A helical minibinder against a cellulose binding domain-containing protein

The starting design was a 65-residue minibinder that laid two helices against a cellulose binding domain-containing protein from an unclassified Agarivorans. All structures and binding outcomes described here were computed, and none came from an assay.

The target, possibly one domain of the full protein: PRARRRSSHTPVDRVDTVDPVDPVDPVDPVDPVDPVDPATDPLIGCTVKRIDNWTGGFVAYVEVNNQGKQASKNWQVQVDFALPVAVNNSWNADFESAATSITANNKSYNGVIAANGVTEFGFQGTYDANQSFVKPSCSVK

The starting binder: QEREERERERAARREMMEQYRNFRRQARNILRQARGSKNPEVRRQLIRIPIEMQRFMRRLLAAAQ

The predicted pose of the binder on its target:
């Protein structure tokens, strides 16, 4: 006889805890709700400390600083160029690039910047040799 | 809590050492590129890059003890 039971014999009593997800462990982006208090929070800024360029190429050295009274836990900055660039070599940050914009995220070893402290990263890249190079700007994301 | 912090510190040290090894590979490639360049100005600029990268890495290693 068929249809004696249509549900599987496997008891699947795992309703206990429906973890809504594979725990998106620790990579969860920072807590979105904390209000920023400049007197006690980190205050991250960035400056293109030095840039050298030649026909078709450049190297940029970027300083990330914390003018706040609390150490940072991480940082993300964006370096904007007036023309498209490609990144060939980079150090001390993880990079995402799109045409004229380079986003740099801290490595695991340099995301903590003490109050009044600094860290540095850099990258070497190329641009169309028929174009005139213009110094980029840096902003914090 | 303390255990998680020690694990993060170990991971950060591993990543820093990987960055140091990557720096050494990149420096070799950049120097090879400089030796192949016909333009003396480009060669001079390329040769400077590993020097500046090494300065950054030395500061990082010193801060990490």
């Amino acid at each position: 006889p068929r249809a004696r039971r249509r549900s599987s014999h496997t008891p699947v009593d795992r309703v206990d805890t429906v973890d809504p997800v594979d725990p998106v462990d620790p990579v969860d982006p920072v807590d979105p709700v904390d209000p920023v208090d400049p007197a006690t929070d980190p205050l991250i800024g960035c400056t293109v400390k030095r840039i050298d360029n030649w026909t078709g190429g450049f190297v940029a050295y970027v300083e990330v600083n914390n003018q706040g009274k609390q150490a940072s836990k991480n940082w993300q900055v964006q370096v904007d160029f007036a023309l498209p660039v490609a990144v060939n070599n980079s150090w001390n940050a993880d990079f995402e690039s799109a045409a004229t914009s380079i986003t740099a995220n801290n490595k695991s070893y340099n995301g903590v910047i003490a109050a009044n402290g600094v860290t540095e990263f850099g990258f070497q890249g190329t641009y169309d040799a028929n174009q005139s190079f213009v110094k980029p700007s840096c902003s914090v994301k | 809590q303390e255990r998680e912090e020690r694990e993060r510190e170990r991971a950060a040290r591993r990543e820093m050492m990987e960055q140091y090894r990557n720096f050494r590979r990149q420096a070799r490639n950049i120097l090879r590129q400089a030796r192949g360049s016909k333009n003396p100005e480009v060669r001079r600029q390329l040769i400077r890059i590993p020097i500046e990268m090494q300065r950054f890495m030395r500061r990082l290693l010193a801060a990490a003890q």

The binder's first helix met the target loop of Lys107, Ser108 and Tyr109 and extended toward target Asn89. Its second helix lay across strands bearing the target's aromatic Trp54, Tyr61 and Trp91 and charged Arg50 and Glu120. Each step introduced mutations into the parent sequence, meaning the best binder up to that point.

1. The first step was E15L+Q26R+Q45R. Binder Glu15 had formed a salt bridge with target Lys107 and hydrogen bonds with target Ser108, while Gln26 and Gln45 rested on target Asn89 and Trp54, respectively. Were the binder to take on these mutations, the predicted result would be a loss of binding. The variant could not be placed reliably on the target, so no contacts were available to explain the loss.

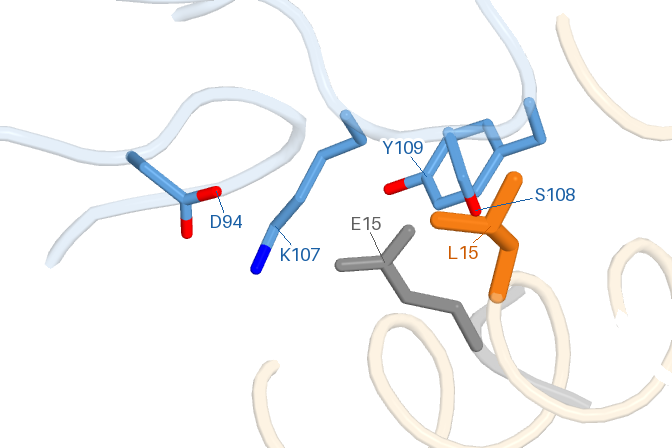
E15L overlaid on the parent pose near target Lys107, Ser108 and Tyr109, with the old side chain gray, the new one orange and target residues blue. Here and below, any dashes link polar atoms that lie close in one sampled model; the discussion ignores those that don't recur across predictions.

2. E15F+Q26N replaced the same loop-binding glutamate with an aromatic ring and shortened the amide side chain beside target Asn89. In this model, the pair appeared to leave the binder worse at binding. Again no dependable pose emerged. Losing the glutamate's polar bonds may have contributed, but the two mutations were not separated.

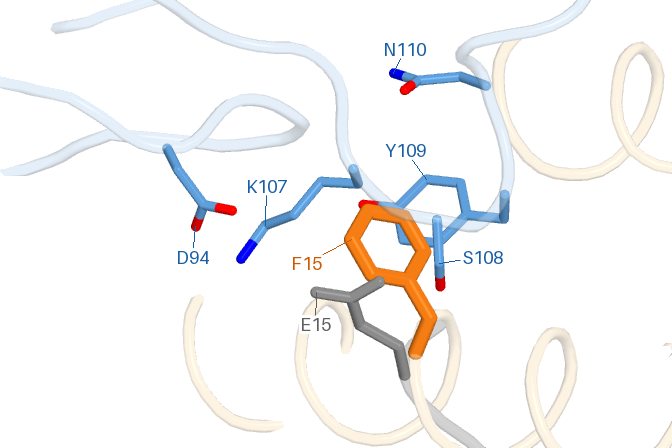
E15F overlaid on the parent pose, beside target Asp94, Lys107, Ser108 and Tyr109.

3. A12N+E15V+Q19G altered three binder residues around target Tyr109; Ala12 had also touched target Ser108, and Gln19 target Trp91. Predicted binding was about level with the parent sequence, which was retained. Of the three, only Val15 still lay firmly against the tyrosine. The binder shifted, and new hydrogen bonds from its Glu18 to target Ser108 and its Gln33 to target Asn89 may have compensated.

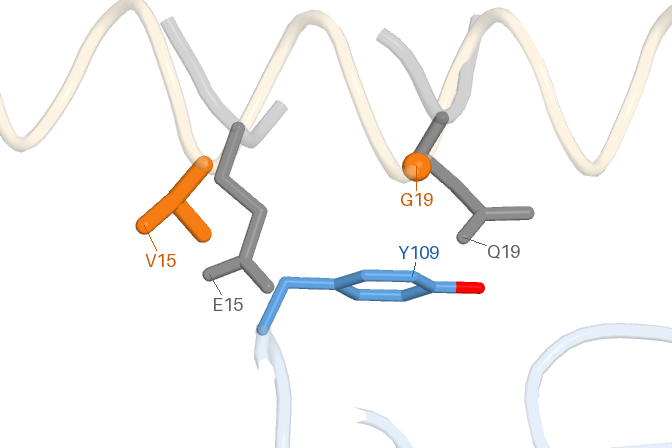
E15V and Q19G beside target Tyr109, with the old binder overlaid on the new pose.

4. Q45A+F56I reduced two side chains on the second helix, where Gln45 had touched target Trp54 and Phe56 target Glu120. This variant gained greatly in predicted affinity and became the parent sequence. Ala45 met target Asp52 and Trp54, and Ile56 stayed against target Glu120. Binder Arg48 and Ile49 also reached target Tyr61 and Trp91, respectively. The smaller residues probably let the helix seat better, although neither could be credited alone.

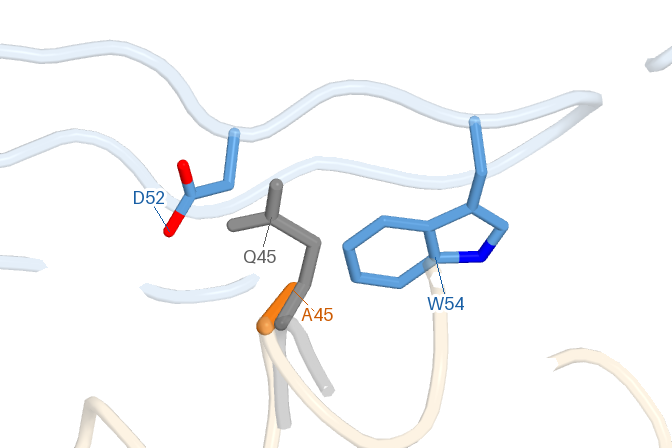
Q45A beside target Asp52 and Trp54, with the old binder overlaid on the new pose.

5. Q26N+A45K+M57P changed the alanine against target Asp52 and Trp54, along with Gln26, which grazed target Asn89 and Ser90, and Met57, which grazed target Asn92. Adopting them would bring a large loss of computed binding. Lys45 made a hydrogen bond to the backbone of target Asn53, but the pose moved and binder Ala12 left the target loop. Proline lacks the amide hydrogen that a helix needs and was a plausible, unproven cause.

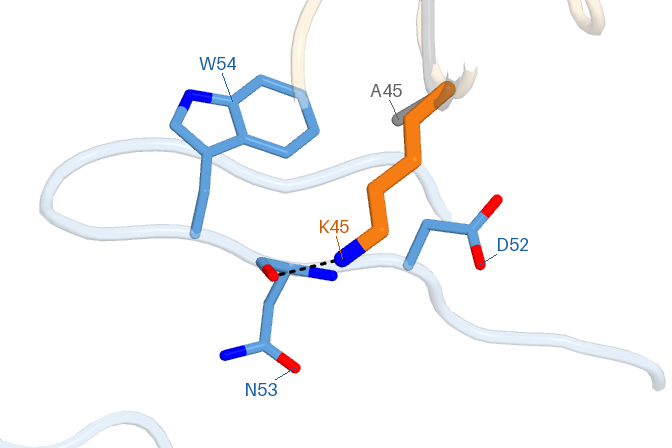
A45K beside target Asp52, Asn53 and Trp54.

6. In E2I+M16I+A45F, binder Glu2 had no lasting contact, Met16 lay on target Tyr109, and Ala45 on target Asp52 and Trp54. The model suggested that these mutations left a poorer binder. Phe45 kept both neighbours, but Ile16 lost the tyrosine, and the binder's Ala12 and Glu15 gave up some loop contacts. A looser first helix or added bulk at position 45 could have been responsible.

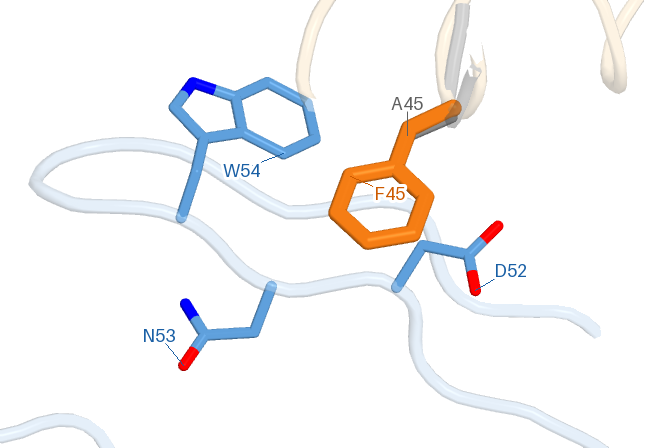
A45F beside target Asp52, Asn53 and Trp54.

7. R48Q+L60S replaced binder Arg48, which lay against target Arg50 and Tyr61 and formed a salt bridge with target Asp52, and binder Leu60, which touched target Tyr109. Predicted binding went down relative to the parent sequence. Ser60 remained on the tyrosine and added a hydrogen bond to target Asn92, whereas Gln48 kept only glancing contacts. The missing salt bridge and packing may have outweighed the new bond.

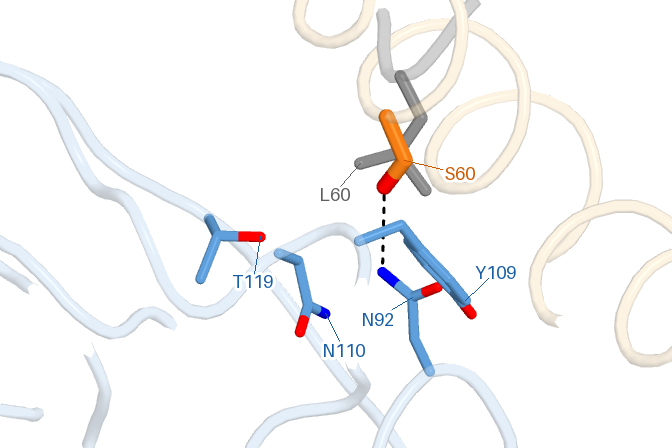
L60S near target Asn92 and Tyr109.

8. E2I+R48G removed that arginine's side chain altogether and again changed binder Glu2, which had no steady partner. The variant lost affinity in the prediction. Ile2 stayed off the target, and Gly48 only brushed target Tyr61. Together with the preceding step, this suggested that the arginine's reach and charge were useful despite the nearby positive charge of target Arg50.

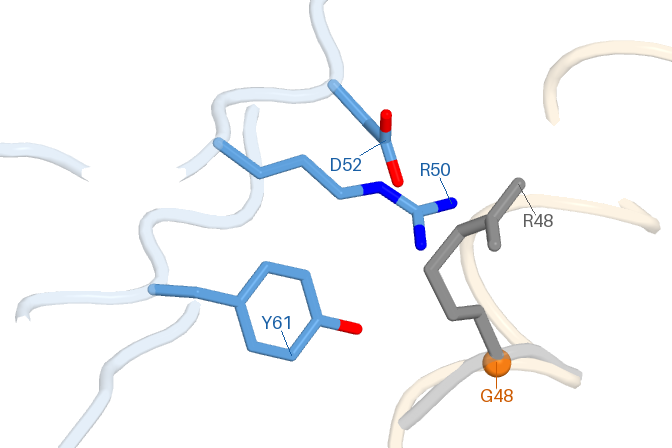
R48G beside target Arg50, Asp52 and Tyr61.

9. I49T changed an isoleucine lodged among target Val59, Trp91 and Gln124. Were the binder to carry this mutation alone, a large loss of binding would be expected. Thr49 kept target Trp91 and formed a hydrogen bond with target Tyr61, but no longer reached the other two partners, and binder Arg48 lost its packing against that tyrosine. The hydroxyl seemed a poor exchange for nonpolar bulk in this setting.

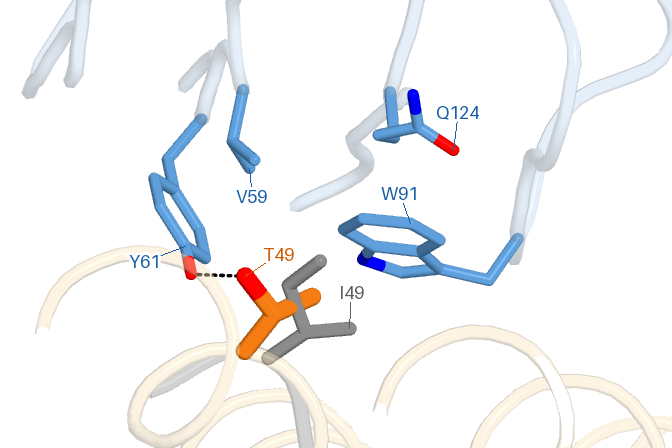
I49T among target Val59, Tyr61, Trp91 and Gln124.

10. M16A shortened the methionine resting on target Tyr109. In this model, it appeared to weaken binding. Ala16 scarcely reached the ring, and other contacts lapsed, including a salt bridge from binder Arg59 to target Glu120. A long, flexible side chain on the tyrosine probably helped steady the binder, consistent with isoleucine's earlier failure to keep that contact.

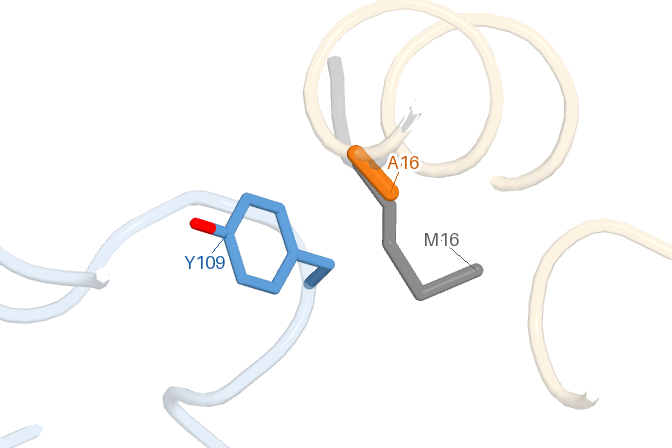
M16A beside target Tyr109.

11. A12Q+I56K put polar residues where Ala12 had touched target Ser108 and Tyr109 and Ile56 had touched target Glu120. Computed binding fell far below that of the parent sequence. Lys56 formed a salt bridge with the glutamate, but binder Arg55 lost its own, and Gln12 did not hold the loop. One ion pair had apparently just replaced another while nonpolar packing was sacrificed.

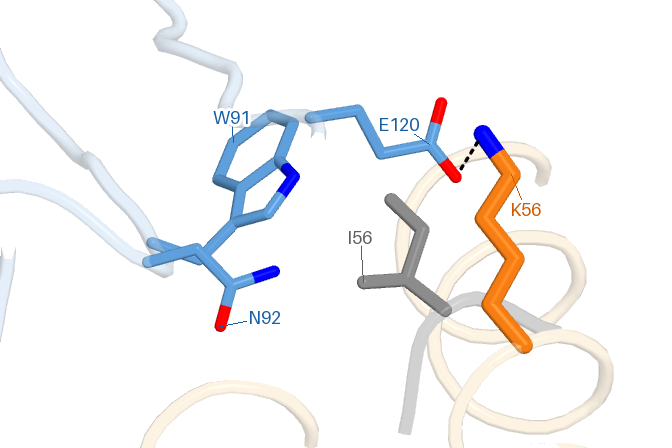
I56K near target Trp91, Asn92 and Glu120.

12. V42K replaced a valine lying against target Trp54. The variant gained predicted affinity and became the parent sequence. Lys42 touched the same tryptophan, so the contacts did not explain the gain, although lysine's long chain and positive charge generally suit an aromatic face.

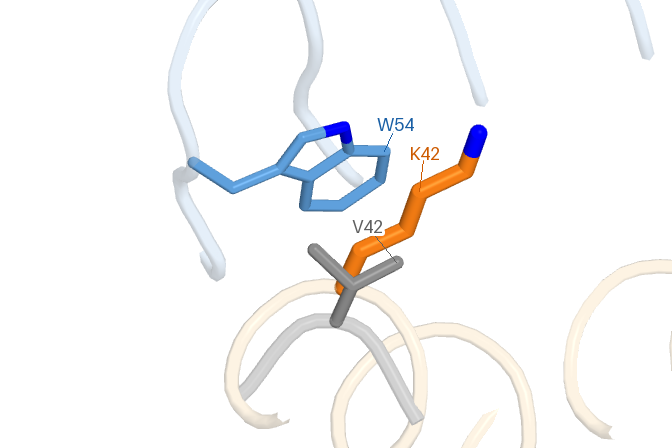
V42K beside target Trp54.

13. E41K+I49T+I56L revisited the isoleucine among target Val59, Trp91 and Gln124, while also changing Glu41, which skimmed target Asn53 and Trp54, and Ile56, beside target Glu120. Taking on all three would leave predicted binding about unchanged, and the parent sequence stayed. Lys41 hydrogen-bonded to the backbone of target Asn53 and lay on target Trp54, Thr49 hydrogen-bonded to target Tyr61, and Leu56 kept the glutamate contact. Binder Phe23 also reached target Trp91. These additions may have offset the cost of threonine.

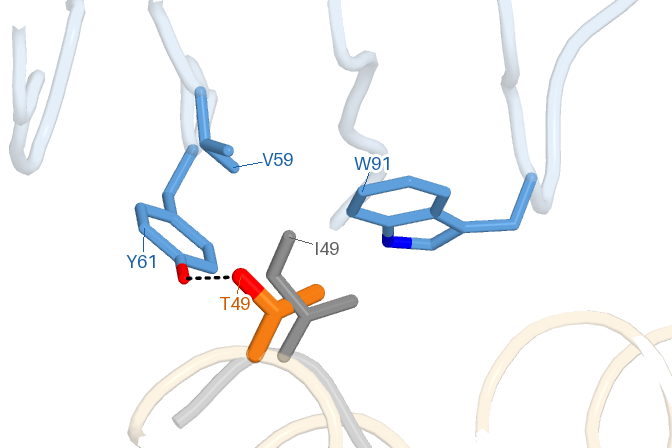
I49T near target Val59, Tyr61 and Trp91, with the old binder overlaid on the new pose.

14. A12I+Q26M+M53L changed Ala12 on target Ser108 and Tyr109, Gln26, then hydrogen-bonded to the backbone of target Ser90, and Met53 on target Trp91. In this model the set appeared to improve binding, and it was carried forward. Ile12 and Leu53 kept their predecessors' partners, Met26 lay on target Asn89, and binder Phe23 and Ile56 joined the packing around target Trp91. Fuller nonpolar cover of that ring was a likely benefit, attributable only to the set as a whole.

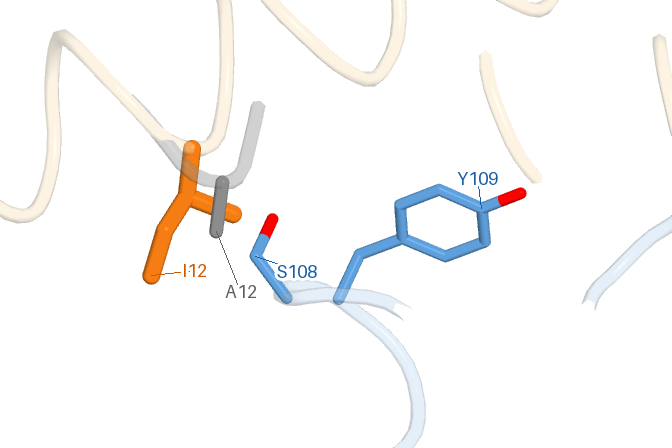
A12I beside target Ser108 and Tyr109.

15. Q19E placed a negative charge on a side chain touching target Tyr109. Predicted binding was essentially flat against the parent sequence, and the mutation was not kept. Glu19 added a salt bridge to target Lys107 and a hydrogen bond to the tyrosine. These perhaps only repaid the cost of drawing a charged group out of water.

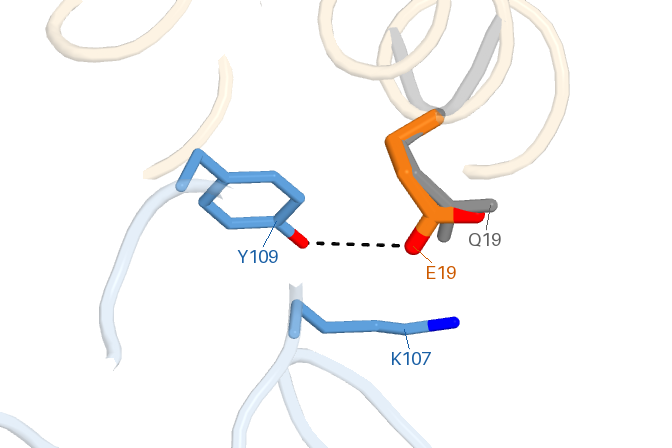
Q19E beside target Lys107 and Tyr109, with the old binder overlaid on the new pose.

16. M26S shortened the methionine on target Asn89. The variant lost modelled affinity. Ser26 had no lasting contact, and binder Phe23 and Ile56 both withdrew from target Trp91, although contacts with target Glu120 returned. The methionine thus seemed to support packing around the tryptophan.

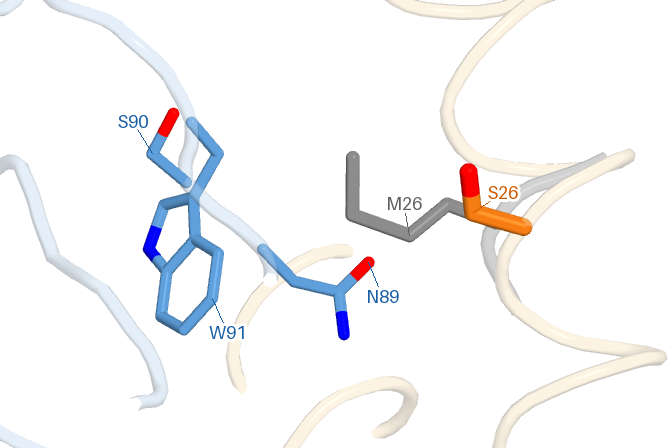
M26S near target Asn89, Ser90 and Trp91.

17. Q33R changed a first-helix glutamine that had no persistent contact with the target. Were the binder to take it on, the predicted result would be a large loss of binding. No trustworthy pose was obtained, leaving the cause unexplained. A position without contacts was evidently not always free to vary.

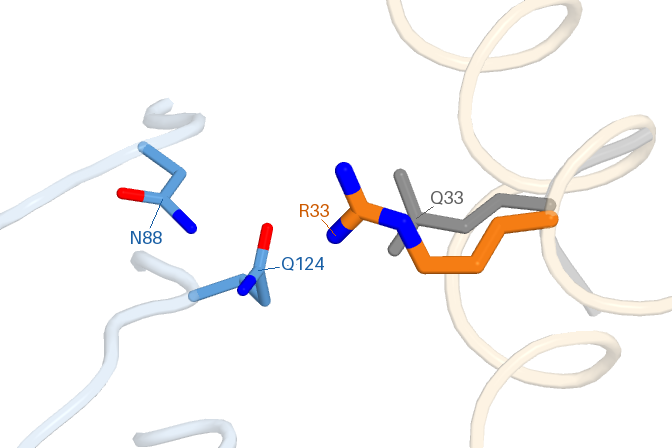
Q33R overlaid on the parent pose, near target Asn88 and Gln124.

18. Q19E+I49T combined mutations of the glutamine on target Tyr109 and the isoleucine among target Val59, Trp91 and Gln124. In this model, the pair appeared to leave the binder worse at binding. Glu19 formed a salt bridge with target Lys107 and a hydrogen bond to the backbone of target Asn92. Thr49 again bonded to target Tyr61 but lost target Val59 and Gln124. The added polar bonds apparently failed to make up for the lost packing.

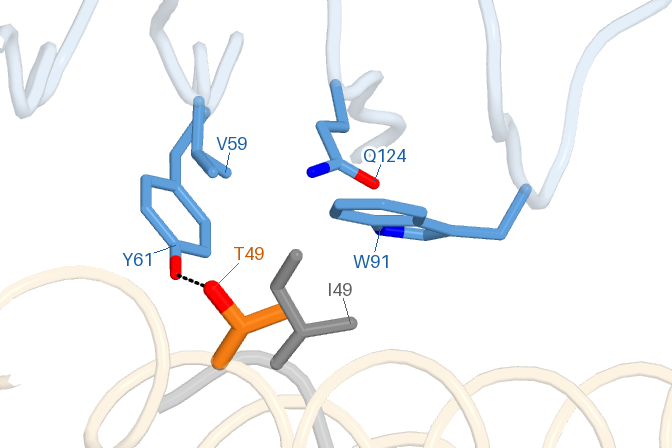
I49T among target Val59, Tyr61, Trp91 and Gln124.

The best design was that of step 14, carrying A12I+Q26M+V42K+Q45A+M53L+F56I. It was predicted to bind far better than the starting design, with a confidently modelled interface.

The final binder: QEREERERERAIRREMMEQYRNFRRMARNILRQARGSKNPEKRRALIRIPIELQRIMRRLLAAAQ

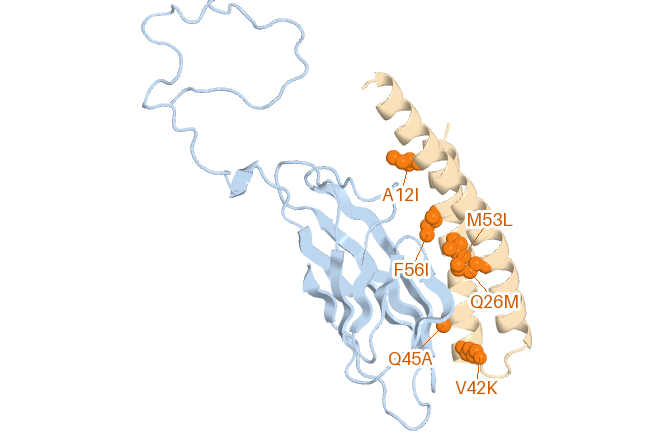
The final complex, with the target pale blue, the binder pale orange and side chains that differ from the start shown as orange spheres.

The predictions favored a binder that covered the target's aromatic residues with well-fitted, mostly nonpolar side chains. Binder Phe23, Ile49, Leu53 and Ile56 surrounded target Trp91, with binder Met26 and Ile30 alongside on target Asn89. Binder Ile12, Met16, Gln19 and Leu60 gathered around target Tyr109, while binder Glu15 hydrogen-bonded to target Ser108. At target Trp54, the favored binder residues were lysine at 42, a small alanine at 45 and leucine at 46. A long, positive arginine at binder position 48 spanned target Asp52 and Tyr61.

The predictions disfavored shortening binder Met16, Met26 or Arg48, or placing arginine at 33, and threonine at 49 at best broke even in combination. Large residues at 45, leucine or phenylalanine at 15, lysine at 56 and proline at 57 appeared only in poorer combinations, so the case against each was less certain. Added salt bridges and hydrogen bonds did not by themselves improve predicted binding, and were seldom worth a loss of close packing.